# Tuning a minibinder against a bacterial GIY-YIG domain

The target was a bacterial GIY-YIG domain-containing protein, with this sequence: MGGNINWSVYIIEASDHSYYTGITTDVERRFEQHKSGPLGAKFFNGRTPLKVIYREDGHTRSTASKREIEIKKLTRLQKKAFLASHAGD

The starting design was a minibinder of 70 residues: QNITVNIVPLNKKGDIYILVDNQKDKAISFIIDKKGKVIYLIASEGDEDIYDSKNVSYDIVFYHLKKVIQ

Predicted complex (target, then binder):
């Protein structure tokens, strides 16, 4: 029962070119929630989510949460380098 | 309610990652360094991180932890 692998880690580029990292069980639904309506993250107050620029599917809640905090700890420069290395996918 | 607790080494510097998840709608994850300081904490409700900060006190950890385990 535990260990479902339906969690994803994702990164959204916002209108001010900042990056938002989150986890969810449905990236497309979560993006739309950020874009409109009352359920988006406060990060998007004053910022428009432009697109999902990175995703990792197949996580458990536990591995997604660990990965989220690892990515959030990166500096902006490290995050840009990380994203550039995965741009060819 | 079921509570999942995951405590694992984060890296070779002695940082420890901790996740407490009520498997419903709330979780807290945080990192403790080798000196026992909480150097990062994320608390979530549903798909939203409601708290996300570096270098937090244990009072803040316990505030969010209580919400997860209630």
């Amino acid at each position: 029962m535990g260990g479902n692998i339906n969690w994803s880690v994702y990164i959204i580029e916002a209108s001010d070119h900042s990056y938002y990292t989150g986890i969810t069980t449905d990236v497309e639904r979560r993006f739309e929630q950020h874009k409109s309506g009352p359920l988006g993250a406060k990060f998007f107050n004053g910022r428009t989510p432009l697109k999902v620029i990175y995703r990792e599917d197949g996580h458990t809640r536990s591995t997604a949460s660990k990965r989220e905090i690892e990515i959030k700890k990166l500096t902006r420069l490290q995050k840009k380098a990380f994203l550039a290395s995965h741009a060819g996918d | 309610q079921n509570i999942t607790v995951n405590i694992v080494p984060l890296n070779k510097k002695g940082d420890i990652y901790i996740l407490v998840d009520n498997q419903k709608d709330k979780a807290i994850s945080f990192i403790i360094d080798k000196k026992g300081k909480v150097i990062y904490l994320i608390a979530s409700e549903g798909d939203e991180d409601i708290y996300d900060s570096k270098n937090v006190s244990y009072d803040i950890v316990f505030y969010h932890l209580k919400k997860v385990i209630q």

All structures and outcomes here were computed rather than measured, and real binding may differ.

The binder laid its strands across a helical face of the target. Its Y17, I31, Y40 and I42 gathered around target I69, while V8 and L10 rested on target K66, and L19 on target S62 and S65. Charge pairs flanked this patch: binder D47 met target R29, and binder D49 and D52 both met target K72. Each mutant was made from, and compared with, the best design up to that point, called the working design.

## Strands 4 and 5 and the loop between them

D49S was expected to weaken the complex with the target. On strand 5, the aspartate had formed a salt bridge with target K72 while sitting near the like charge of target E68. Serine hydrogen-bonded to E68 and, through its backbone, to target R30, and binder D47 and E48 also gained contacts. These apparently did not make up for the lost salt bridge.

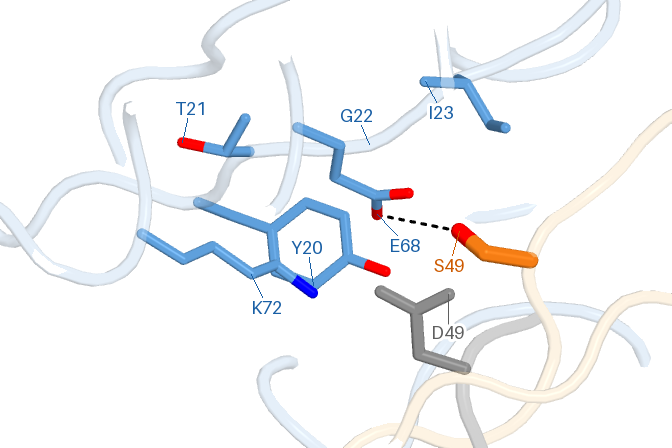
D49S, with the old side chain in gray, the new one in orange, and target residues including E68 and K72 in blue. The close-ups each come from a single predicted structure, whose polar contacts are dashed; the text counts only contacts that most of the models share.

When Y40L was put into the binder, predicted affinity fell sharply. The strand 4 tyrosine had lain against target I69, K72 and K73, and with leucine the binder could not be placed reliably. A broad ring can cover an isoleucine and the hydrocarbon stems of lysines together, a span that leucine probably could not match.

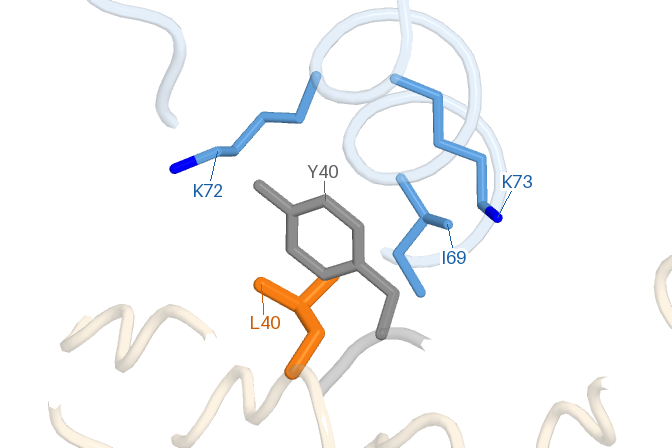
Y40L beside target I69, K72 and K73.

As a result of E48L, much of the predicted affinity was lost. The strand 5 glutamate had only grazed target R30, G40 and A41, yet the mutant had no dependable binding position. Such light contacts did not explain so large a loss.

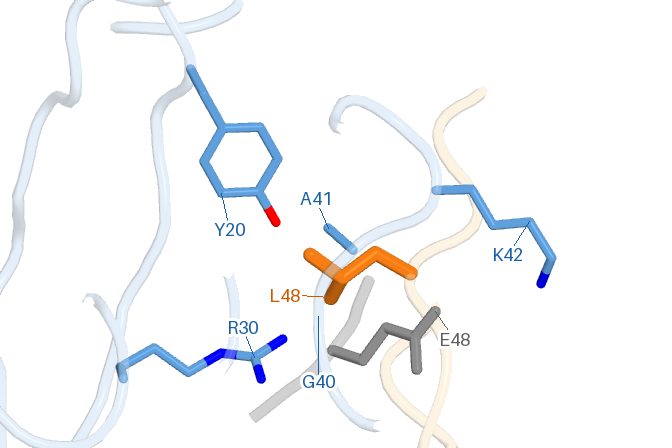
E48L overlaid on the earlier pose, near target R30, G40 and A41.

For the D49V mutant, the computed strength of binding shrank greatly. Valine gave up the salt bridge to target K72, and no convincing complex emerged. Unlike serine, its side chain could not hydrogen-bond to target E68, which may be why it fared worse in this charged setting.

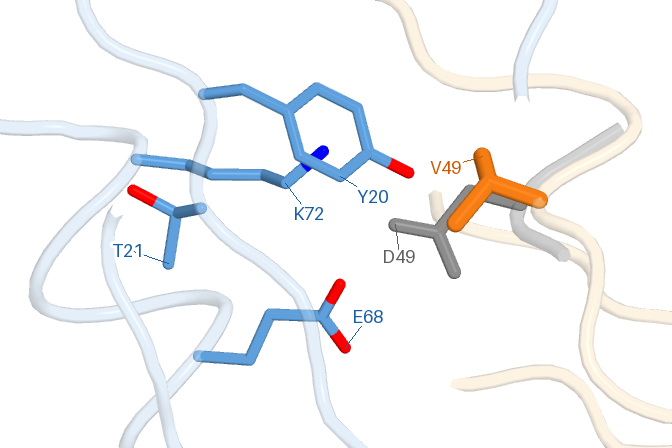
D49V overlaid on the earlier pose, near target E68 and K72.

Mutant D47W showed a large loss in predicted affinity. The loop aspartate had nestled against target T24, hydrogen-bonded to it and paired with target R29. With tryptophan the binder's placement became uncertain, plausibly because the bulky, neutral ring could not reproduce those polar interactions.

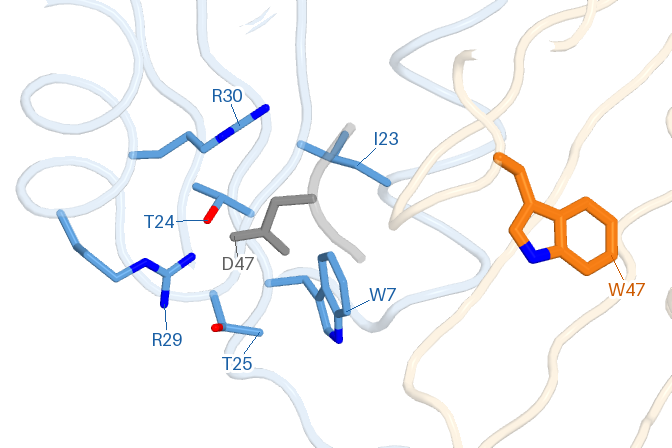
D47W overlaid on the earlier pose, near target T24, R29 and R30.

## Strand 2 and the surrounding aspartates

Y17F was expected to strengthen the complex, and this mutant became the working design. The strand 2 tyrosine had packed against target S65, K66 and I69 and hydrogen-bonded to the K66 backbone. Phenylalanine, which lacks the hydroxyl, kept no consistent contact. Instead the binder shifted, bringing its I16, I18 and V20 onto target I69, K66 and R61 respectively, while its L19 left target S62. The benefit may have come from this new seating.

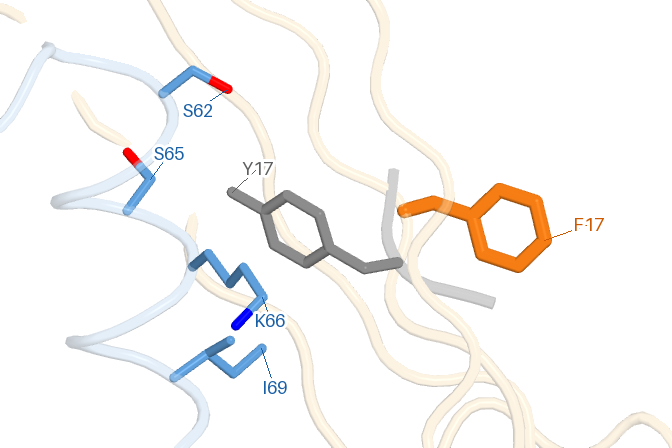
Y17F beside target S62, S65, K66 and I69.

When D52R was introduced, modelled affinity dropped steeply. The strand 5 aspartate had formed a salt bridge with target K72, and the mutant found no reliable pose. Arginine presumably turned that attraction into repulsion.

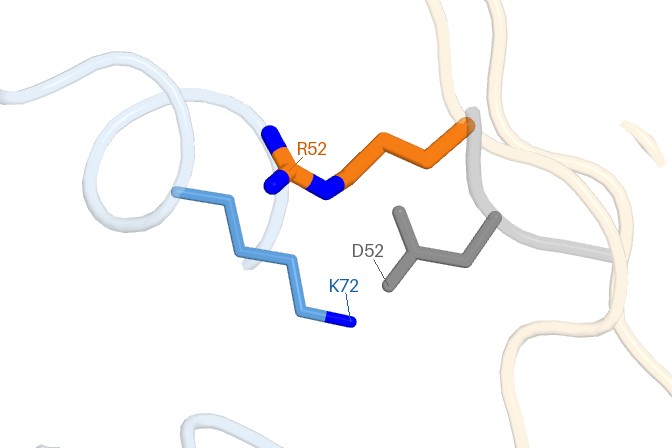
D52R beside target K72.

As a result of D47Q, a great deal of predicted affinity was lost. In the working design, this loop aspartate touched target W7, hydrogen-bonded to target T24 and bridged to target R29 and R30. Glutamine left the complex poorly defined. Since a polar amide failed as tryptophan had, the site seemed to need a negative charge, a short side chain, or both.

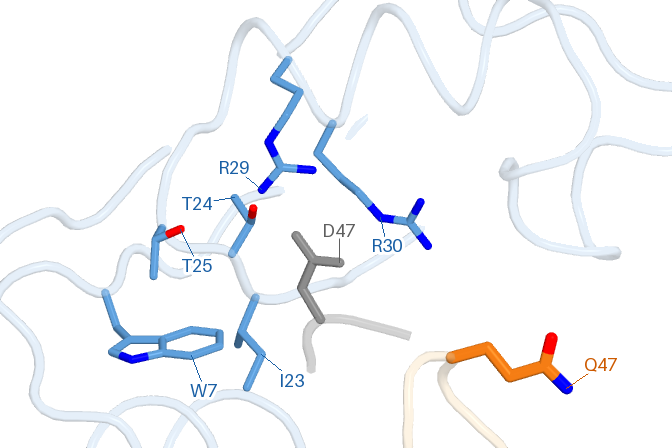
D47Q overlaid on the earlier pose, near target W7, T24, R29 and R30.

For the D25S mutant, the predicted strength of binding stayed about the same, and the mutation was not kept. The loop aspartate had paired with target R61, whereas serine only brushed target W7 and R61. This salt bridge appeared dispensable, a reminder that charge pairs in a model can differ widely in value.

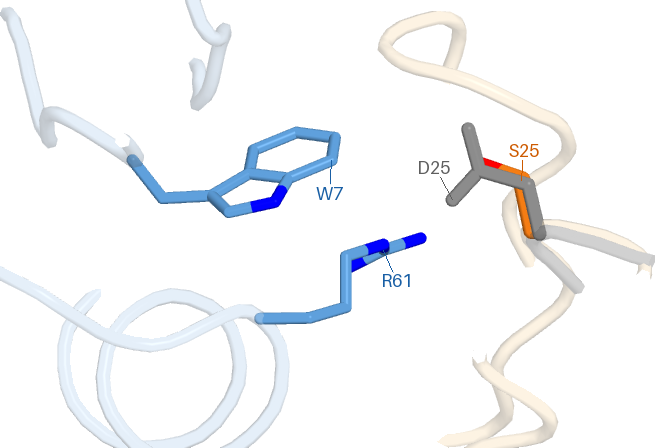
D25S beside target W7 and R61.

## Side chains along the sheet

Mutant I16K showed a large predicted loss of affinity. The strand 2 isoleucine had rested on target I69 and E70, and lysine gave no trustworthy pose. Although lysine might have paired with E70, a positive charge beside the target's nonpolar I69 and basic K66 was probably too costly.

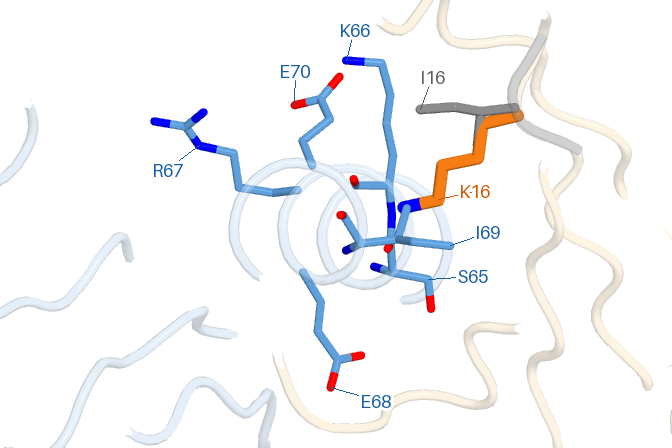
I16K overlaid on the earlier pose, near target K66, I69 and E70.

I16H was expected to leave the complex about as stable as before, and it was not carried forward. Histidine lost the isoleucine's hold on target I69 and E70, and the binder moved. Its I18 and V20 gave up contacts, while its L10 reached target K66 and E70 and its F17 reached target S65. The isoleucine's packing thus seemed replaceable, suggesting that lysine's problem had been its charge.

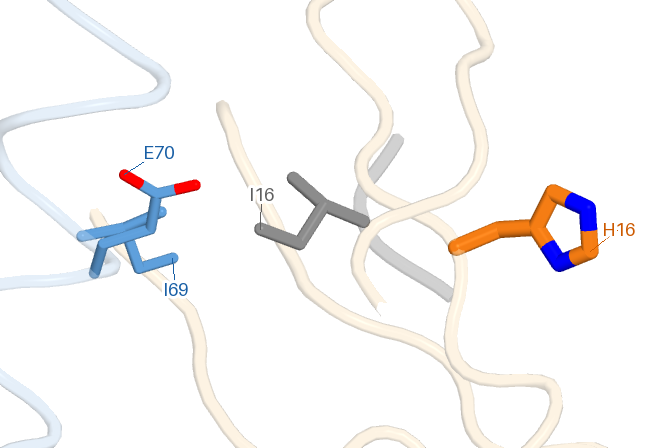
I16H beside target I69 and E70.

When E48N was put into strand 5, computed affinity fell a long way. The glutamate had made only glancing contact with target R30, but asparagine left the binder without a settled position. Both replacements at this site removed a negative charge, so longer-range attraction may have mattered, though the contacts did not establish it.

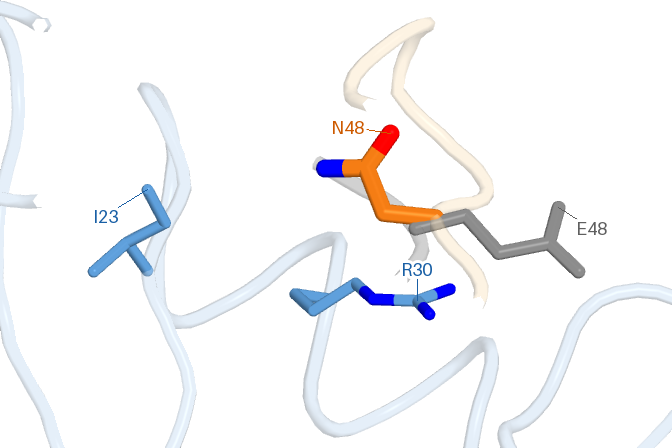
E48N beside target I23 and R30.

As a result of I42M, predicted affinity suffered a heavy loss. The strand 4 isoleucine had fitted against target E68 and I69, and the mutant could not be positioned with confidence. Methionine is also nonpolar, but longer and more flexible, so the compact, branched shape probably counted.

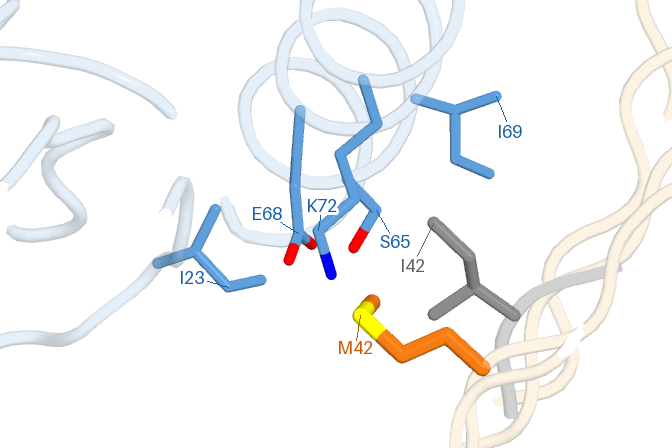
I42M beside target I23, E68 and I69.

For the S29V mutant, the modelled strength of binding shrank severely. This strand 3 serine, hydrogen-bonded to target S65 in the starting design, now lay against target I69. Valine might seem a natural partner for isoleucine, yet no clear pose resulted. There may have been too little room, or the hydroxyl may still have been useful.

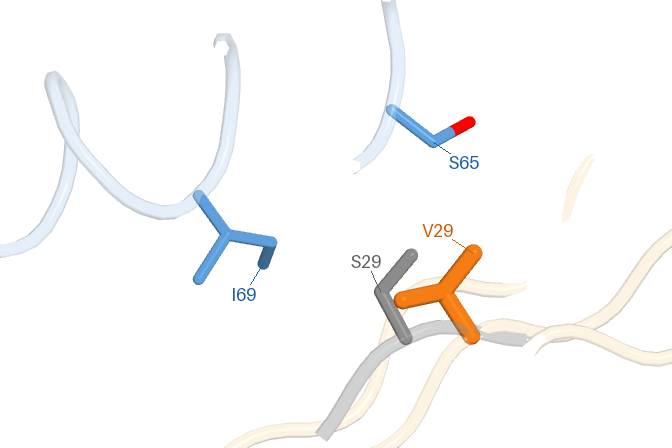
S29V beside target S65 and I69.

## Around the target's helical face

Mutant L10A showed a large gain in predicted affinity and became the working design, with Y17F retained. The loop leucine had scarcely reached target K73, and alanine only skimmed target K66 and E70. The binder shifted, however: its F17 settled onto target S65 and K66 and its N6 onto target S62, while its I16, I18 and V20 lost contacts. Trimming the loop side chain may have let the sheet sit more favorably.

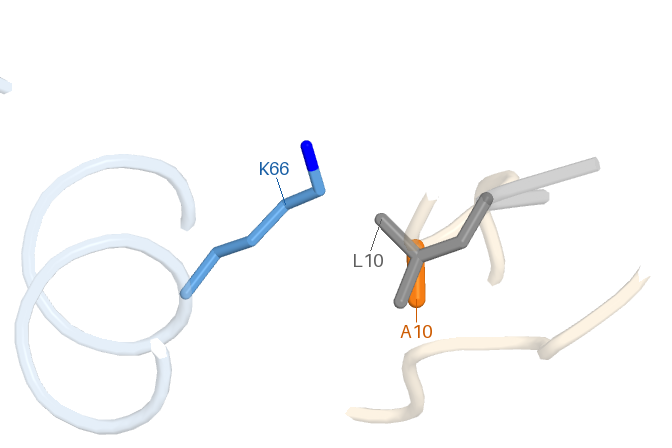
L10A near target K66, with the old binder overlaid on the new pose.

A27G was expected to weaken the complex greatly. Both alanine and glycine made only faint contact with target R61, and binder D52 even gained packing against target K72, so the contacts did not explain the result. Glycine tends to destabilize strands and may have loosened strand 3.

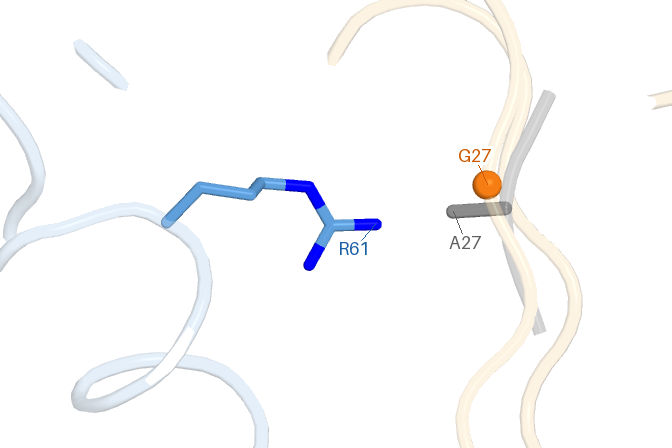
A27G beside target R61.

When D49K was put into the binder, predicted affinity fell. Lysine formed a salt bridge with target E68, hydrogen-bonded to target Y20 and the backbone of target T21, and packed against Y20 and target K72. But it now faced K72 with a like charge, and the binder shifted, trading contacts by its N6 and F17 for ones by I16 and I18. Together with serine and valine, this suggested that pairing with K72 outweighed relieving the repulsion from E68.

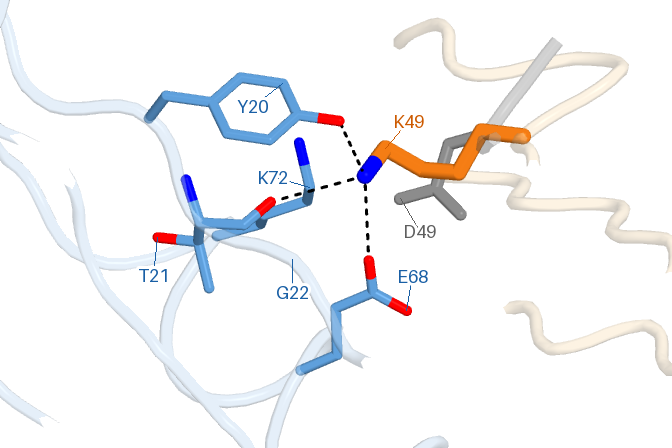
D49K beside target Y20, T21, E68 and K72.

As a result of N6M, predicted affinity was neither clearly gained nor lost, and the working design stood. On strand 1, methionine kept the asparagine's contact with target S62 and added target K66. The pose shifted so that binder I16, I18 and V20 engaged while F17 disengaged, and these changes seemingly cancelled out.

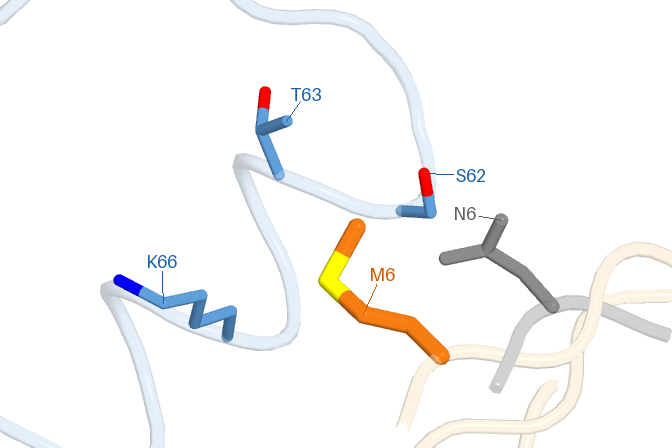
N6M beside target S62, T63 and K66.

For the F30W mutant, the expected strength of binding dropped drastically. The strand 3 phenylalanine had hardly met target I69, and tryptophan yielded no credible pose. That slight contact offered little explanation, though the larger ring may have disturbed the binder's own packing.

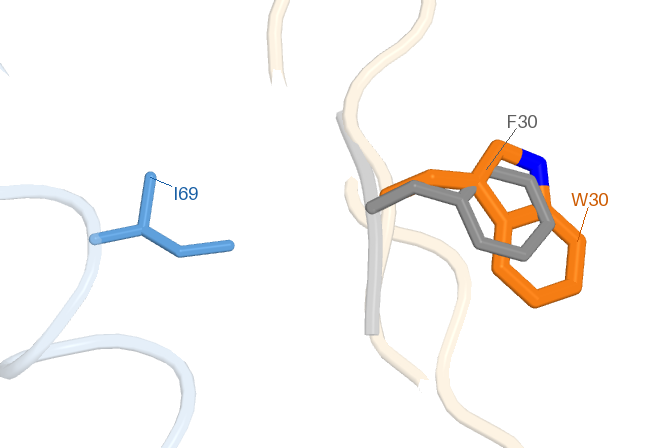
F30W overlaid on the earlier pose, near target I69.

## The interface as a whole

The best design was L10A+Y17F, predicted to bind far better than the start. Its sequence was: QNITVNIVPANKKGDIFILVDNQKDKAISFIIDKKGKVIYLIASEGDEDIYDSKNVSYDIVFYHLKKVIQ

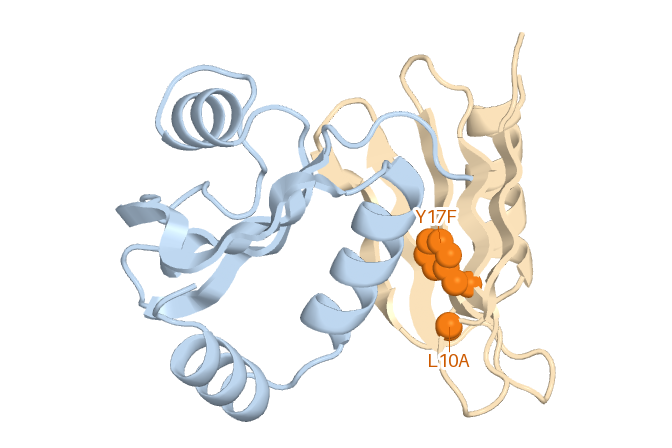
The whole complex, with the target in pale blue, the binder in pale orange, and the L10A+Y17F side chains as orange spheres.

In this confidently modelled complex, binder F17, I31, Y40 and I42 surrounded target I69. Binder N6, V8 and L19 extended the packing along target R61, S62 and K66, while binder D21 and S44 held R61 by a salt bridge and a hydrogen bond. Among the binder residues compared, the predictions favored phenylalanine at 17, tyrosine at 40, isoleucine at 42 and serine at 29, with a small alanine at loop position 10, which was tested only alongside F17.

Around that patch, the predictions favored an acidic edge on the binder: D47 against target T24, R29 and R30, D49 and D52 against target K72, and E48 despite its sparse contacts. Serine at binder position 25, histidine at 16 and methionine at 6 were tolerated without clear benefit. The changes to avoid in the binder, by these predictions, were neutralizing or reversing the acidic edge, reshaping the side chains at 40 and 42, and placing lysine at 16, glycine at 27, valine at 29 or tryptophan at 30.